# A Nanobody on the Charged Face of Mycothiol Acetyltransferase

The nanobody covers a patch of its target where acidic side chains alternate with arginines across helices, strands and a loop, with a few aromatic and aliphatic groups between them. The target is mycothiol acetyltransferase from Actinomycetota, the enzyme that completes the synthesis of the protective thiol mycothiol. Everything below, structures and outcomes alike, is a structural model's plausible but untested prediction; nothing was measured.

Target: MGEDDFDDVLIRGAAVSDAARIAAVHIRSWRQAYAGIVPSTHLAALDEADRTRRWEADLRSGPQDDVRTWIAESGQQLLGFATLGPSRDEDAERGDVEIYSIYLDPGTWGRGVARDLMRTLLHEVPAGVTVRLWVMADNERARHFYRRHGFAPDGAERLDEIGGAEVLEVRYRRG

Starting nanobody: DVQLQASGGGSVQAGGSLRLSCVASQNILSRYYMGWYRQVPGSQRERVALIRGGYPEYAGSVEGRFTISRDNAKNSIYLQMNNLKPEDSAVYYCRAAGVFSYWGQGTQVTVSS

Modelled complex:
Amino acid sequence: MGEDDFDDVLIRGAAVSDAARIAAVHIRSWRQAYAGIVPSTHLAALDEADRTRRWEADLRSGPQDDVRTWIAESGQQLLGFATLGPSRDEDAERGDVEIYSIYLDPGTWGRGVARDLMRTLLHEVPAGVTVRLWVMADNERARHFYRRHGFAPDGAERLDEIGGAEVLEVRYRRG
Amino acid sequence: DVQLQASGGGSVQAGGSLRLSCVASQNILSRYYMGWYRQVPGSQRERVALIRGGYPEYAGSVEGRFTISRDNAKNSIYLQMNNLKPEDSAVYYCRAAGVFSYWGQGTQVTVSS
């Protein structure tokens, strides 16, 4: 007899009441992704209550802005989330879209959740529309994942500053 | 963290004009989705104007009267509000949307008949 695990994964649009669970996964995923890149004191200082309040505000306003977040859950456990919205880049054309984030709880990788979230996002993109995203240049797992879903680097790069550390990001596009 | 400082609210008679300003603490305007929202007591914040992909979008109720703009060199966005109506009275908030959003403190706009 198997134990409780991800038997019934459900992907649905996020509601404001999901904000606390999203914030928790967001912080855990960030701590793992930026470990050894951003100072450990900065990562330790991430505040779940503050992030919850920010997510509540974003989930409330998102539909007005064509910004949508989906969650993947199994029972009460949030496994991951993803957000799609209009492109934020200065060189974007009207109608271009961007994947703002795809994050999994660190313990859920390799179970098809990221693939299913990506498929959900891409189904919402109109035919012929360019999809963009930014990914940390050193995140080889994420870059490989995006290439499997038809994304490729388009030559754009940027420096972000996180906790006093510079982080190089590269832009990927599909379509 | 990014901090946004909104200013420029005040009282004005119907038909008048105001200009709102929002200054970001960091150079973020090239990579954030920026906008103005407003709220009256008991209601949700509603979208007024957005800049995304370098182009503006407006709520139907303000189109032709309000103009959003940005100045990347000053880390600022603006909302020029012309031909103000009593129904434009609200607390106005600026927002920068990244992985998650940052919101400014509100600035009150009051339009009297």

Both chains are numbered sequentially as shown, not by an antibody scheme. In the starting model, binder Arg95 formed salt bridges with target Asp58 and Asp65, and binder Arg47 held target Gln64. The starting nanobody was the first baseline; a mutant replaced it only when predicted to bind more tightly.

## Ser30Asp, Tyr33Ser, Tyr55Trp and Val99Thr

In the binder, Ser30 packed against target Glu90, Tyr33 against Asp65, Val67 and Arg88, Tyr55 against Glu93 and Arg94, and Val99 against His26. All four were changed together.

It seems, from the prediction, that this mutant binds the target less strongly than the baseline. The new side chains could not be placed reliably. Losing the aromatic ring at position 33 may have cost packing, but the four mutations cannot be separated.

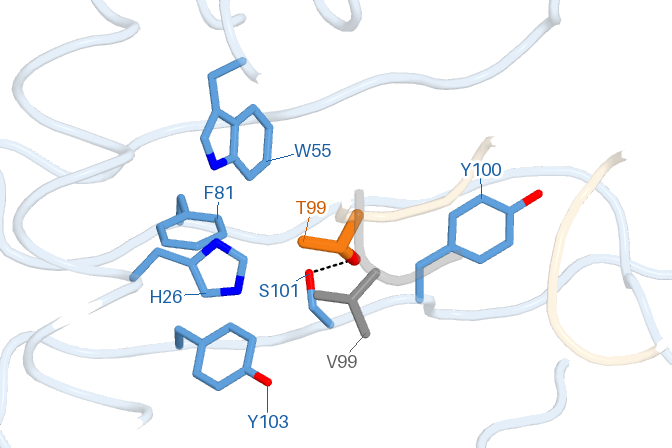
Val99Thr near target His26, Trp55 and Tyr100, with the old side chain gray, the new one orange and target residues blue. The close-ups each come from a single predicted structure, whose polar contacts are dashed; the text follows the consensus of the predictions, so the two can differ.

## Leu50Gln, Arg52Lys, Gly98Asp and Ser101Thr

Binder Leu50 packed on target Asp65. Arg52 hydrogen-bonded through its side chain to the backbone of Asp65 and packed on Pro86. Gly98 lay lightly against Arg88 and Tyr100, and Ser101 hydrogen-bonded to Asp58.

Following these mutations, the binder was predicted to bind the target far less tightly. No dependable contacts emerged for any of them. An acid at position 98, close to target Arg88, might look favorable by charge, so charge there does not explain the loss.

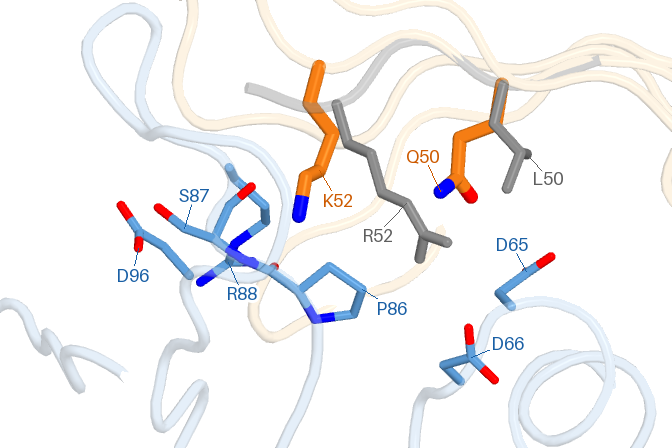
Arg52Lys and Leu50Gln, laid onto the earlier design's pose, near target Asp65, Pro86 and Arg88.

## Ser30Arg, Tyr33Arg, Tyr55Ser and Pro56Ala

Binder Ser30, Tyr33 and Tyr55 made the contacts already described, while Pro56 only grazed target Arg94.

Predicted affinity for the target, with the baseline as reference, decreased greatly. The mutated side chains had no reliable position in the model. Arginine at position 33 may have been repelled by target Arg88, though no single mutation can be blamed.

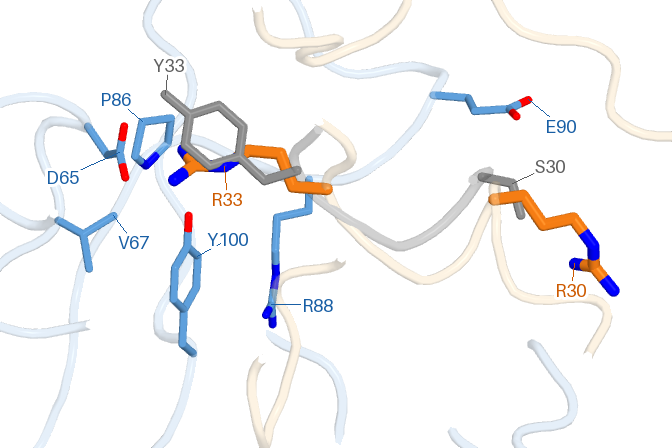
Tyr33Arg and Ser30Arg near target Asp65, Arg88 and Glu90.

## Ser30Ala, Arg52Tyr, Tyr55Ser and Arg95Gly

Two binder arginines changed here. Arg52 bonded to the backbone of target Asp65 and packed on Pro86; Arg95 formed salt bridges with Asp58 and Asp65 and a hydrogen bond with Ser61. Ser30 and Tyr55 again packed on Glu90 and on Glu93 and Arg94.

This mutant was annotated as probably a far worse binder, on prediction alone. Its new contacts could not be resolved. Arg95Gly removed a positive charge that had faced two acids, a likely contributor but not an isolated one.

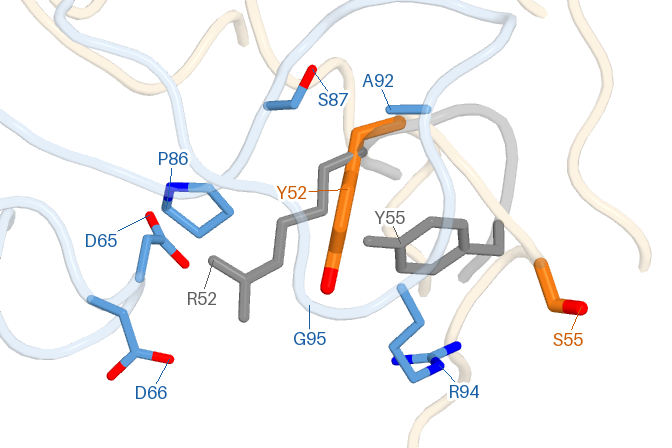
Arg52Tyr and Tyr55Ser near target Asp65, Pro86 and Arg94.

## Tyr33Phe

This single mutation removed only the hydroxyl of binder Tyr33, which packed on target Asp65, Val67 and Arg88.

The flag for predicted affinity read down. Phe33 still packed on Asp65 and Arg88 but no longer on Val67. The lost hydroxyl may have suited these partly charged surroundings.

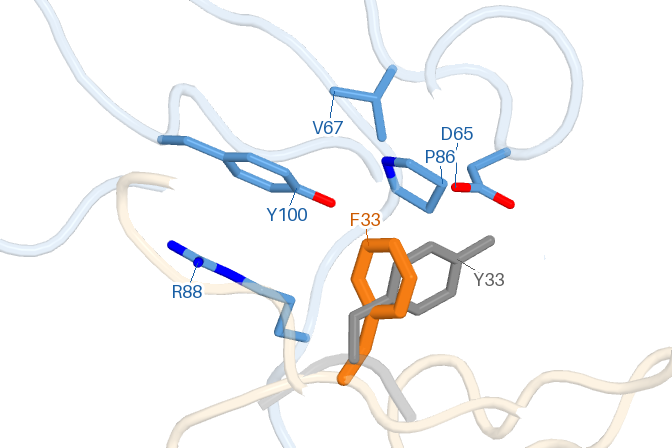
Tyr33Phe near target Asp65, Val67 and Arg88.

## Phe100Ile

Binder Phe100 packed on target Arg51 and Arg54. The mutation exchanged its aromatic ring for a smaller, branched aliphatic side chain.

It seems, on the model's evidence, that the Phe100Ile mutant binds the target more strongly than the baseline. Ile100 packed on the same two arginines, while binder Trp103 lost its packing on Ala57. These contacts do not explain the gain. Ile100 was carried into the new baseline.

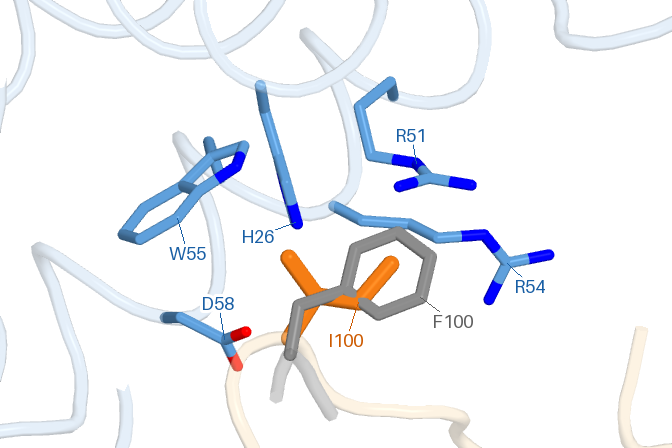
Phe100Ile near target Arg51, Arg54 and Trp55.

## Tyr33Phe, in the Ile100 baseline

In this baseline, binder Tyr33 hydrogen-bonded to target Asp65 and packed on Asp65, Val67, Arg88 and Tyr100. The same removal of its hydroxyl was now modelled beside Ile100.

Following Tyr33Phe, the binder was predicted to bind the target less tightly. Phe33 kept all four packing contacts but lost the hydrogen bond, the probable cost. Binder Arg52 gained a salt bridge with Asp66, apparently without making up for it.

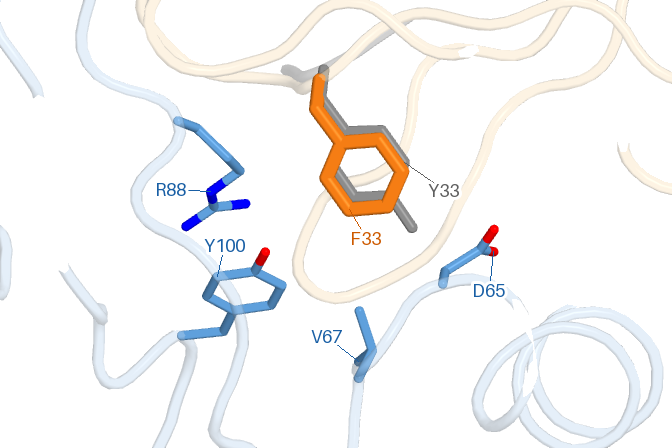
Tyr33Phe near target Asp65, Val67, Arg88 and Tyr100.

## Tyr33Asn, Tyr55Val, Gly98Ser and Ile100Asp

Binder Tyr33 held its hydrogen bond and packing, Tyr55 now packed on target Arg94 alone, Gly98 lightly met Arg88, and Ile100 packed on Arg51 and Arg54.

Predicted affinity, with the baseline as reference, decreased greatly. None of the replacements settled into a credible position. Asparagine lacks tyrosine's aromatic ring, which may have weakened packing at position 33, but the shares of the four mutations remain unknown.

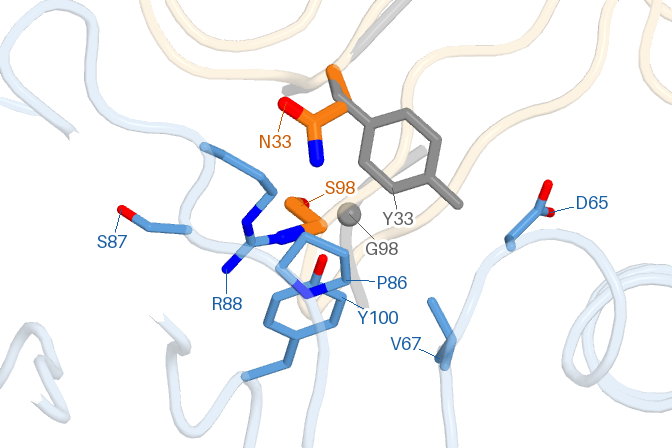
Tyr33Asn and Gly98Ser near target Asp65, Arg88 and Tyr100.

## Ile100Arg

Binder Ile100 packed on target Arg51 and Arg54. This single mutation replaced it with a long, positively charged side chain.

The annotation, a prediction, was probably a much worse binder. The model gave no trustworthy contacts for Arg100. Repulsion between its charge and the two target arginines is the likely reason.

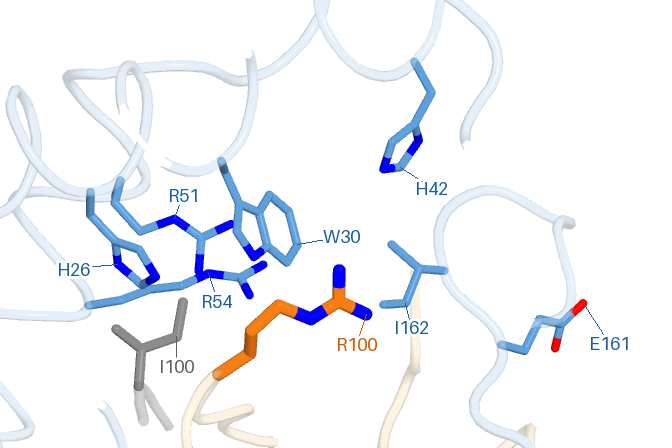
Ile100Arg near target His26, Arg51 and Arg54.

## Arg31Lys, Tyr32Leu, Tyr33Phe and Tyr55Leu

Binder Arg31 packed on target Arg158 and Asp160 and formed a salt bridge with Asp160. Tyr32 had no lasting contact, Tyr33 bonded to Asp65, and Tyr55 packed on Arg94.

Predicted affinity was flagged down. Lys31 kept the salt bridge but not the packing, Leu32 still touched nothing consistently, Phe33 lost its contacts with Asp65, and Leu55 lost Arg94. Tyr33Phe had been unfavorable alone in this same baseline, so it may account for part of the loss.

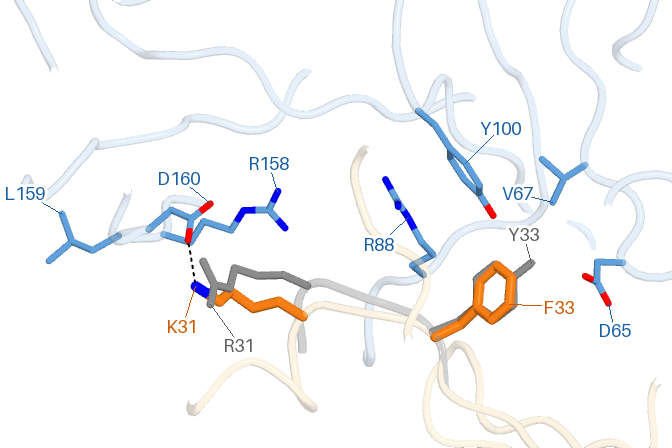
Tyr33Phe and Arg31Lys near target Asp65, Arg88 and Asp160.

## Arg52Tyr, Gly53Leu, Tyr55Trp and Arg95Thr

Binder Arg52 and Arg95 still held target Asp65, with Arg95 also bound to Asp58 and Ser61. Gly53 skimmed the loop from Ser87 to Ala92, and Tyr55 packed on Arg94.

It seems, by prediction, that this mutant binds the target far less strongly than the baseline. Its altered contacts could not be modelled with confidence. Threonine cannot supply the charge that Arg95 offered two acids, which may matter, though other mutations accompanied it.

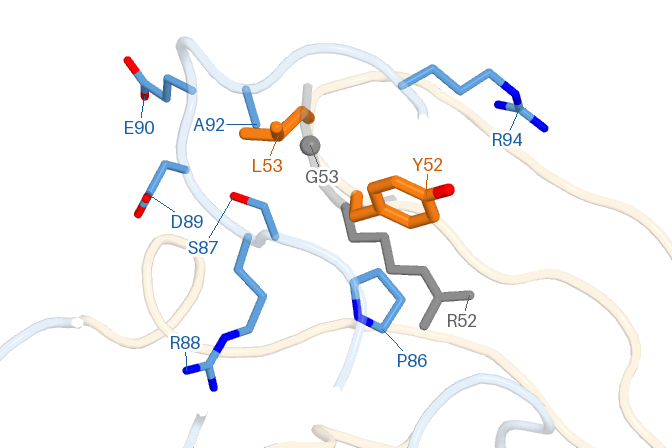
Gly53Leu and Arg52Tyr near target Pro86, Arg88 and Ala92.

## Tyr33Phe and Tyr55Arg

Binder Tyr33 hydrogen-bonded to target Asp65 and packed on its neighbors, and Tyr55 packed on Arg94. The pair removed one hydroxyl and introduced one positive charge.

Following these mutations, the binder was predicted to bind the target more tightly. The side chain of Arg55 hydrogen-bonded to the backbone of Ala92 and packed on Glu93 and Arg94, despite the like charge of Arg94. Phe33 lost its hydrogen bond and its packing on Tyr100, while binder Arg52 newly packed on Arg88. Since Tyr33Phe alone had been unfavorable here, Arg55 probably supplied the gain, at least beside Phe33. Both mutations entered the baseline.

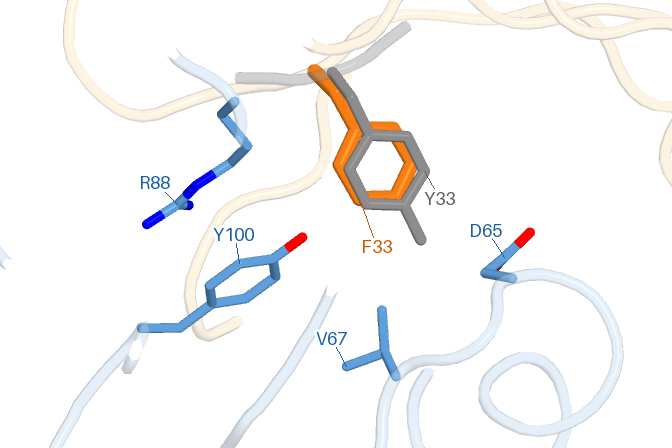
Tyr33Phe near target Asp65, Val67, Arg88 and Tyr100.

## Arg31Gly, Met34Val, Pro56Thr and Ala97Gly

Binder Arg31 formed salt bridges with target Asp160 and Glu169, lay near like-charged Arg158, and made a backbone hydrogen bond to Arg88. Met34 and Pro56 had no steady contact, and Ala97 only brushed Arg88.

Predicted affinity, with the baseline as reference, increased. Gly31 kept the backbone bond but gave up the salt bridges. Elsewhere, binder Gln26 bonded to the backbone of Glu161, Ile100 reached His26 and Trp103 packed on Ala57, while Phe33 kept only Arg88. Relief from Arg158 may have helped, but the gain cannot be assigned to one mutation. All four were carried forward.

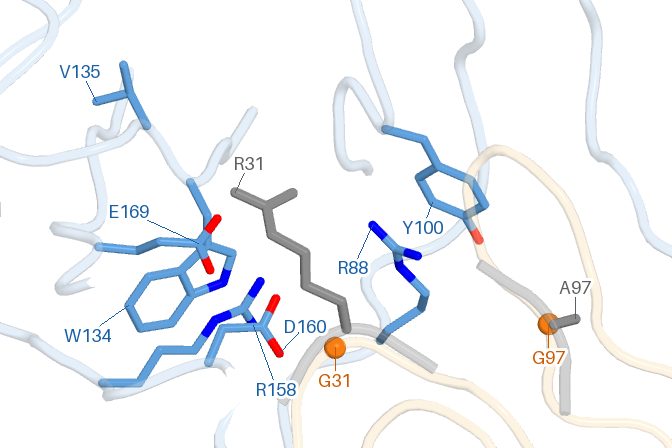
Arg31Gly and Ala97Gly near target Arg88, Arg158, Asp160 and Glu169.

## Gly53Arg and Ile100Pro

Binder Gly53 lightly touched the target loop from Ser87 to Ala92. Ile100 packed on His26, Arg51, Arg54 and Trp55.

The mutant was, by prediction, probably a worse binder. Arg53 packed on Arg88, Asp89 and Ala92, but Pro100 lost His26 and Arg51 while gaining a backbone hydrogen bond to Arg54. Binder Asp1 and Gln26 also lost their polar contacts. Reduced aliphatic packing at position 100 may have contributed.

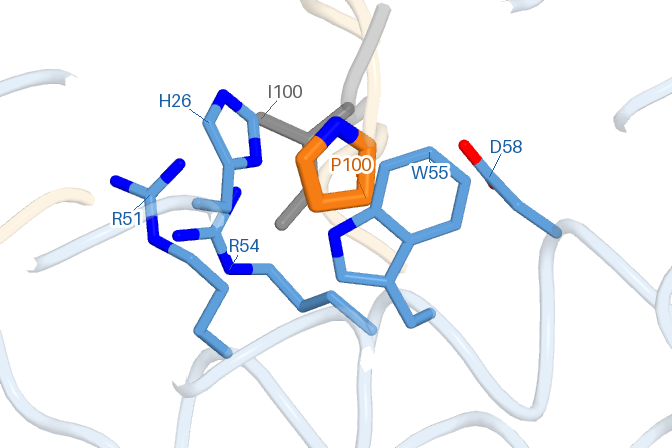
Ile100Pro near target His26, Arg51, Arg54 and Trp55.

## Phe33Leu

Binder Phe33 packed on target Arg88. This mutation kept a hydrophobic side chain but removed the aromatic ring.

The predicted-affinity flag read sharply down. Leu33 packed on Pro86 and Arg88, and binder Arg52 and Arg70 gained salt bridges with Asp66 and Glu90. Contacts from Arg95 to Ser61, Ile100 to His26 and Trp103 to Asp58 disappeared. An aromatic ring probably suits Arg88 better than leucine does.

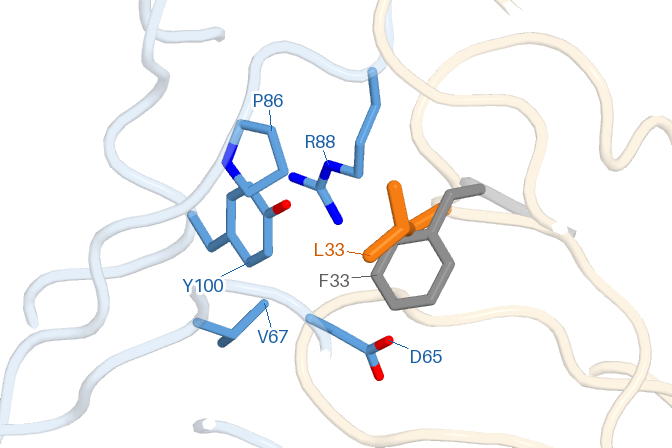
Phe33Leu near target Val67, Pro86 and Arg88.

## Ser30Trp

In this baseline, binder Ser30 made only slight contact with target Arg158. The mutation introduced a large aromatic side chain.

It seems, as modelled, that the Ser30Trp mutant binds the target about as strongly as the baseline. Trp30 packed on Arg158 and Asp160, but Gln26 lost its bond to the backbone of Glu161. The two changes may have offset each other.

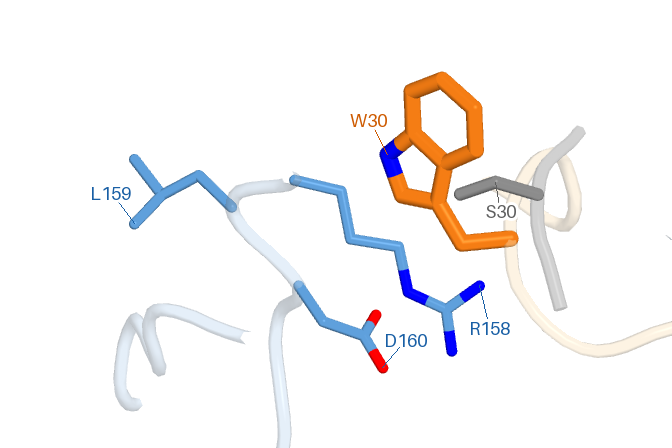
Ser30Trp near target Arg158, Leu159 and Asp160.

## Tyr32Phe and Gly98Arg

Binder Tyr32 grazed target Arg88, and Gly98 lightly touched Arg88 and Tyr100. One mutation removed a hydroxyl; the other added a positive charge.

Following both, the binder was predicted to bind the target about as tightly as the baseline. Arg98 formed salt bridges with Asp160 and Glu169 and a backbone bond to Arg88, but lay near like-charged Arg158. Polar contacts from Asp1, Gln26 and Gly31 were lost, perhaps cancelling the benefit.

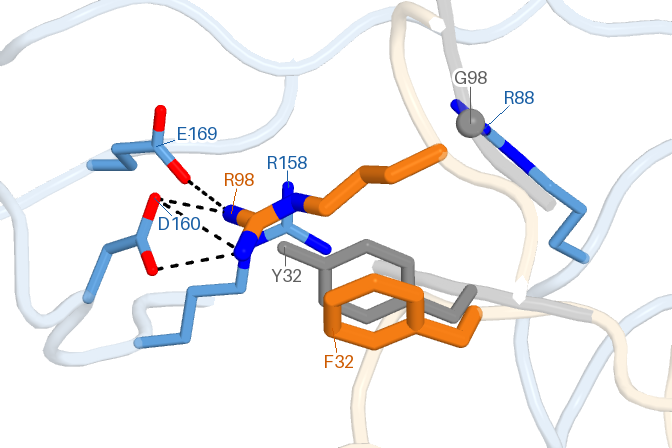
Gly98Arg and Tyr32Phe near target Arg88, Arg158, Asp160 and Glu169.

## Gly53Asp and Gly97Tyr

Binder Gly53 lightly touched the loop from Ser87 to Ala92, and Gly97 brushed target Arg88. Both gained larger side chains.

Predicted affinity, with the baseline as reference, decreased. Asp53 made no firmer contact, while Tyr97 packed on Asp58, Val67 and Tyr100. Binder Asp1, Gln26 and Trp103 lost polar contacts. Asp53 may also have been disfavored near Asp89 and Glu90, but the pair was not separated.

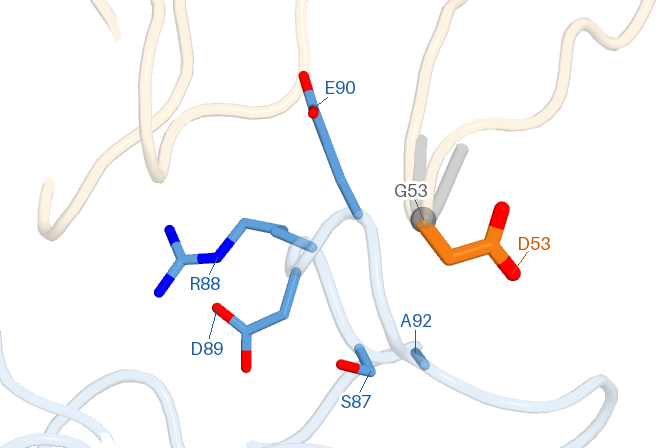
Gly53Asp near target Ser87, Arg88, Asp89 and Glu90.

## The best design

The best design was the baseline carrying Arg31Gly, Tyr33Phe, Met34Val, Tyr55Arg, Pro56Thr, Ala97Gly and Phe100Ile. It was predicted to bind far more tightly than the starting nanobody.

Final nanobody: DVQLQASGGGSVQAGGSLRLSCVASQNILSGYFVGWYRQVPGSQRERVALIRGGRTEYAGSVEGRFTISRDNAKNSIYLQMNNLKPEDSAVYYCRAGGVISYWGQGTQVTVSS

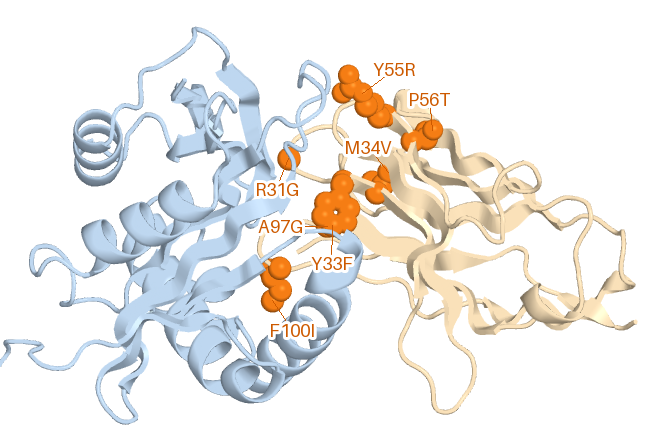
The whole final complex, with the target pale blue, the binder pale orange and the side chains that differ from the start shown as orange spheres.

## What this target wants from a binder

The predictions favored a positive charge at binder position 95, facing target Asp58 and Asp65, and arginine at position 52, beside Asp65 and Pro86. Every replacement at either position came in a mutant predicted to be far worse, though always with other mutations. Arg47 on Gln64 and Ser101 on Asp58 completed the polar core.

Position 33 favored an aromatic ring against Arg88. Tyrosine outperformed phenylalanine when tested alone, and leucine was much worse than phenylalanine. Restoring tyrosine in the final design was not tested.

Position 100 favored compact, aliphatic isoleucine among His26, Arg51, Arg54 and Trp55; a positive charge there was strongly disfavored. Position 55 favored arginine, which reached the backbone of Ala92.

Glycine at position 53 appeared safest, since leucine, arginine and aspartate all came in weaker mutants, though never alone. At the edge near Arg158 and Asp160, added contacts at positions 30 and 98 brought no predicted gain. New contacts were worth little there when existing ones were lost.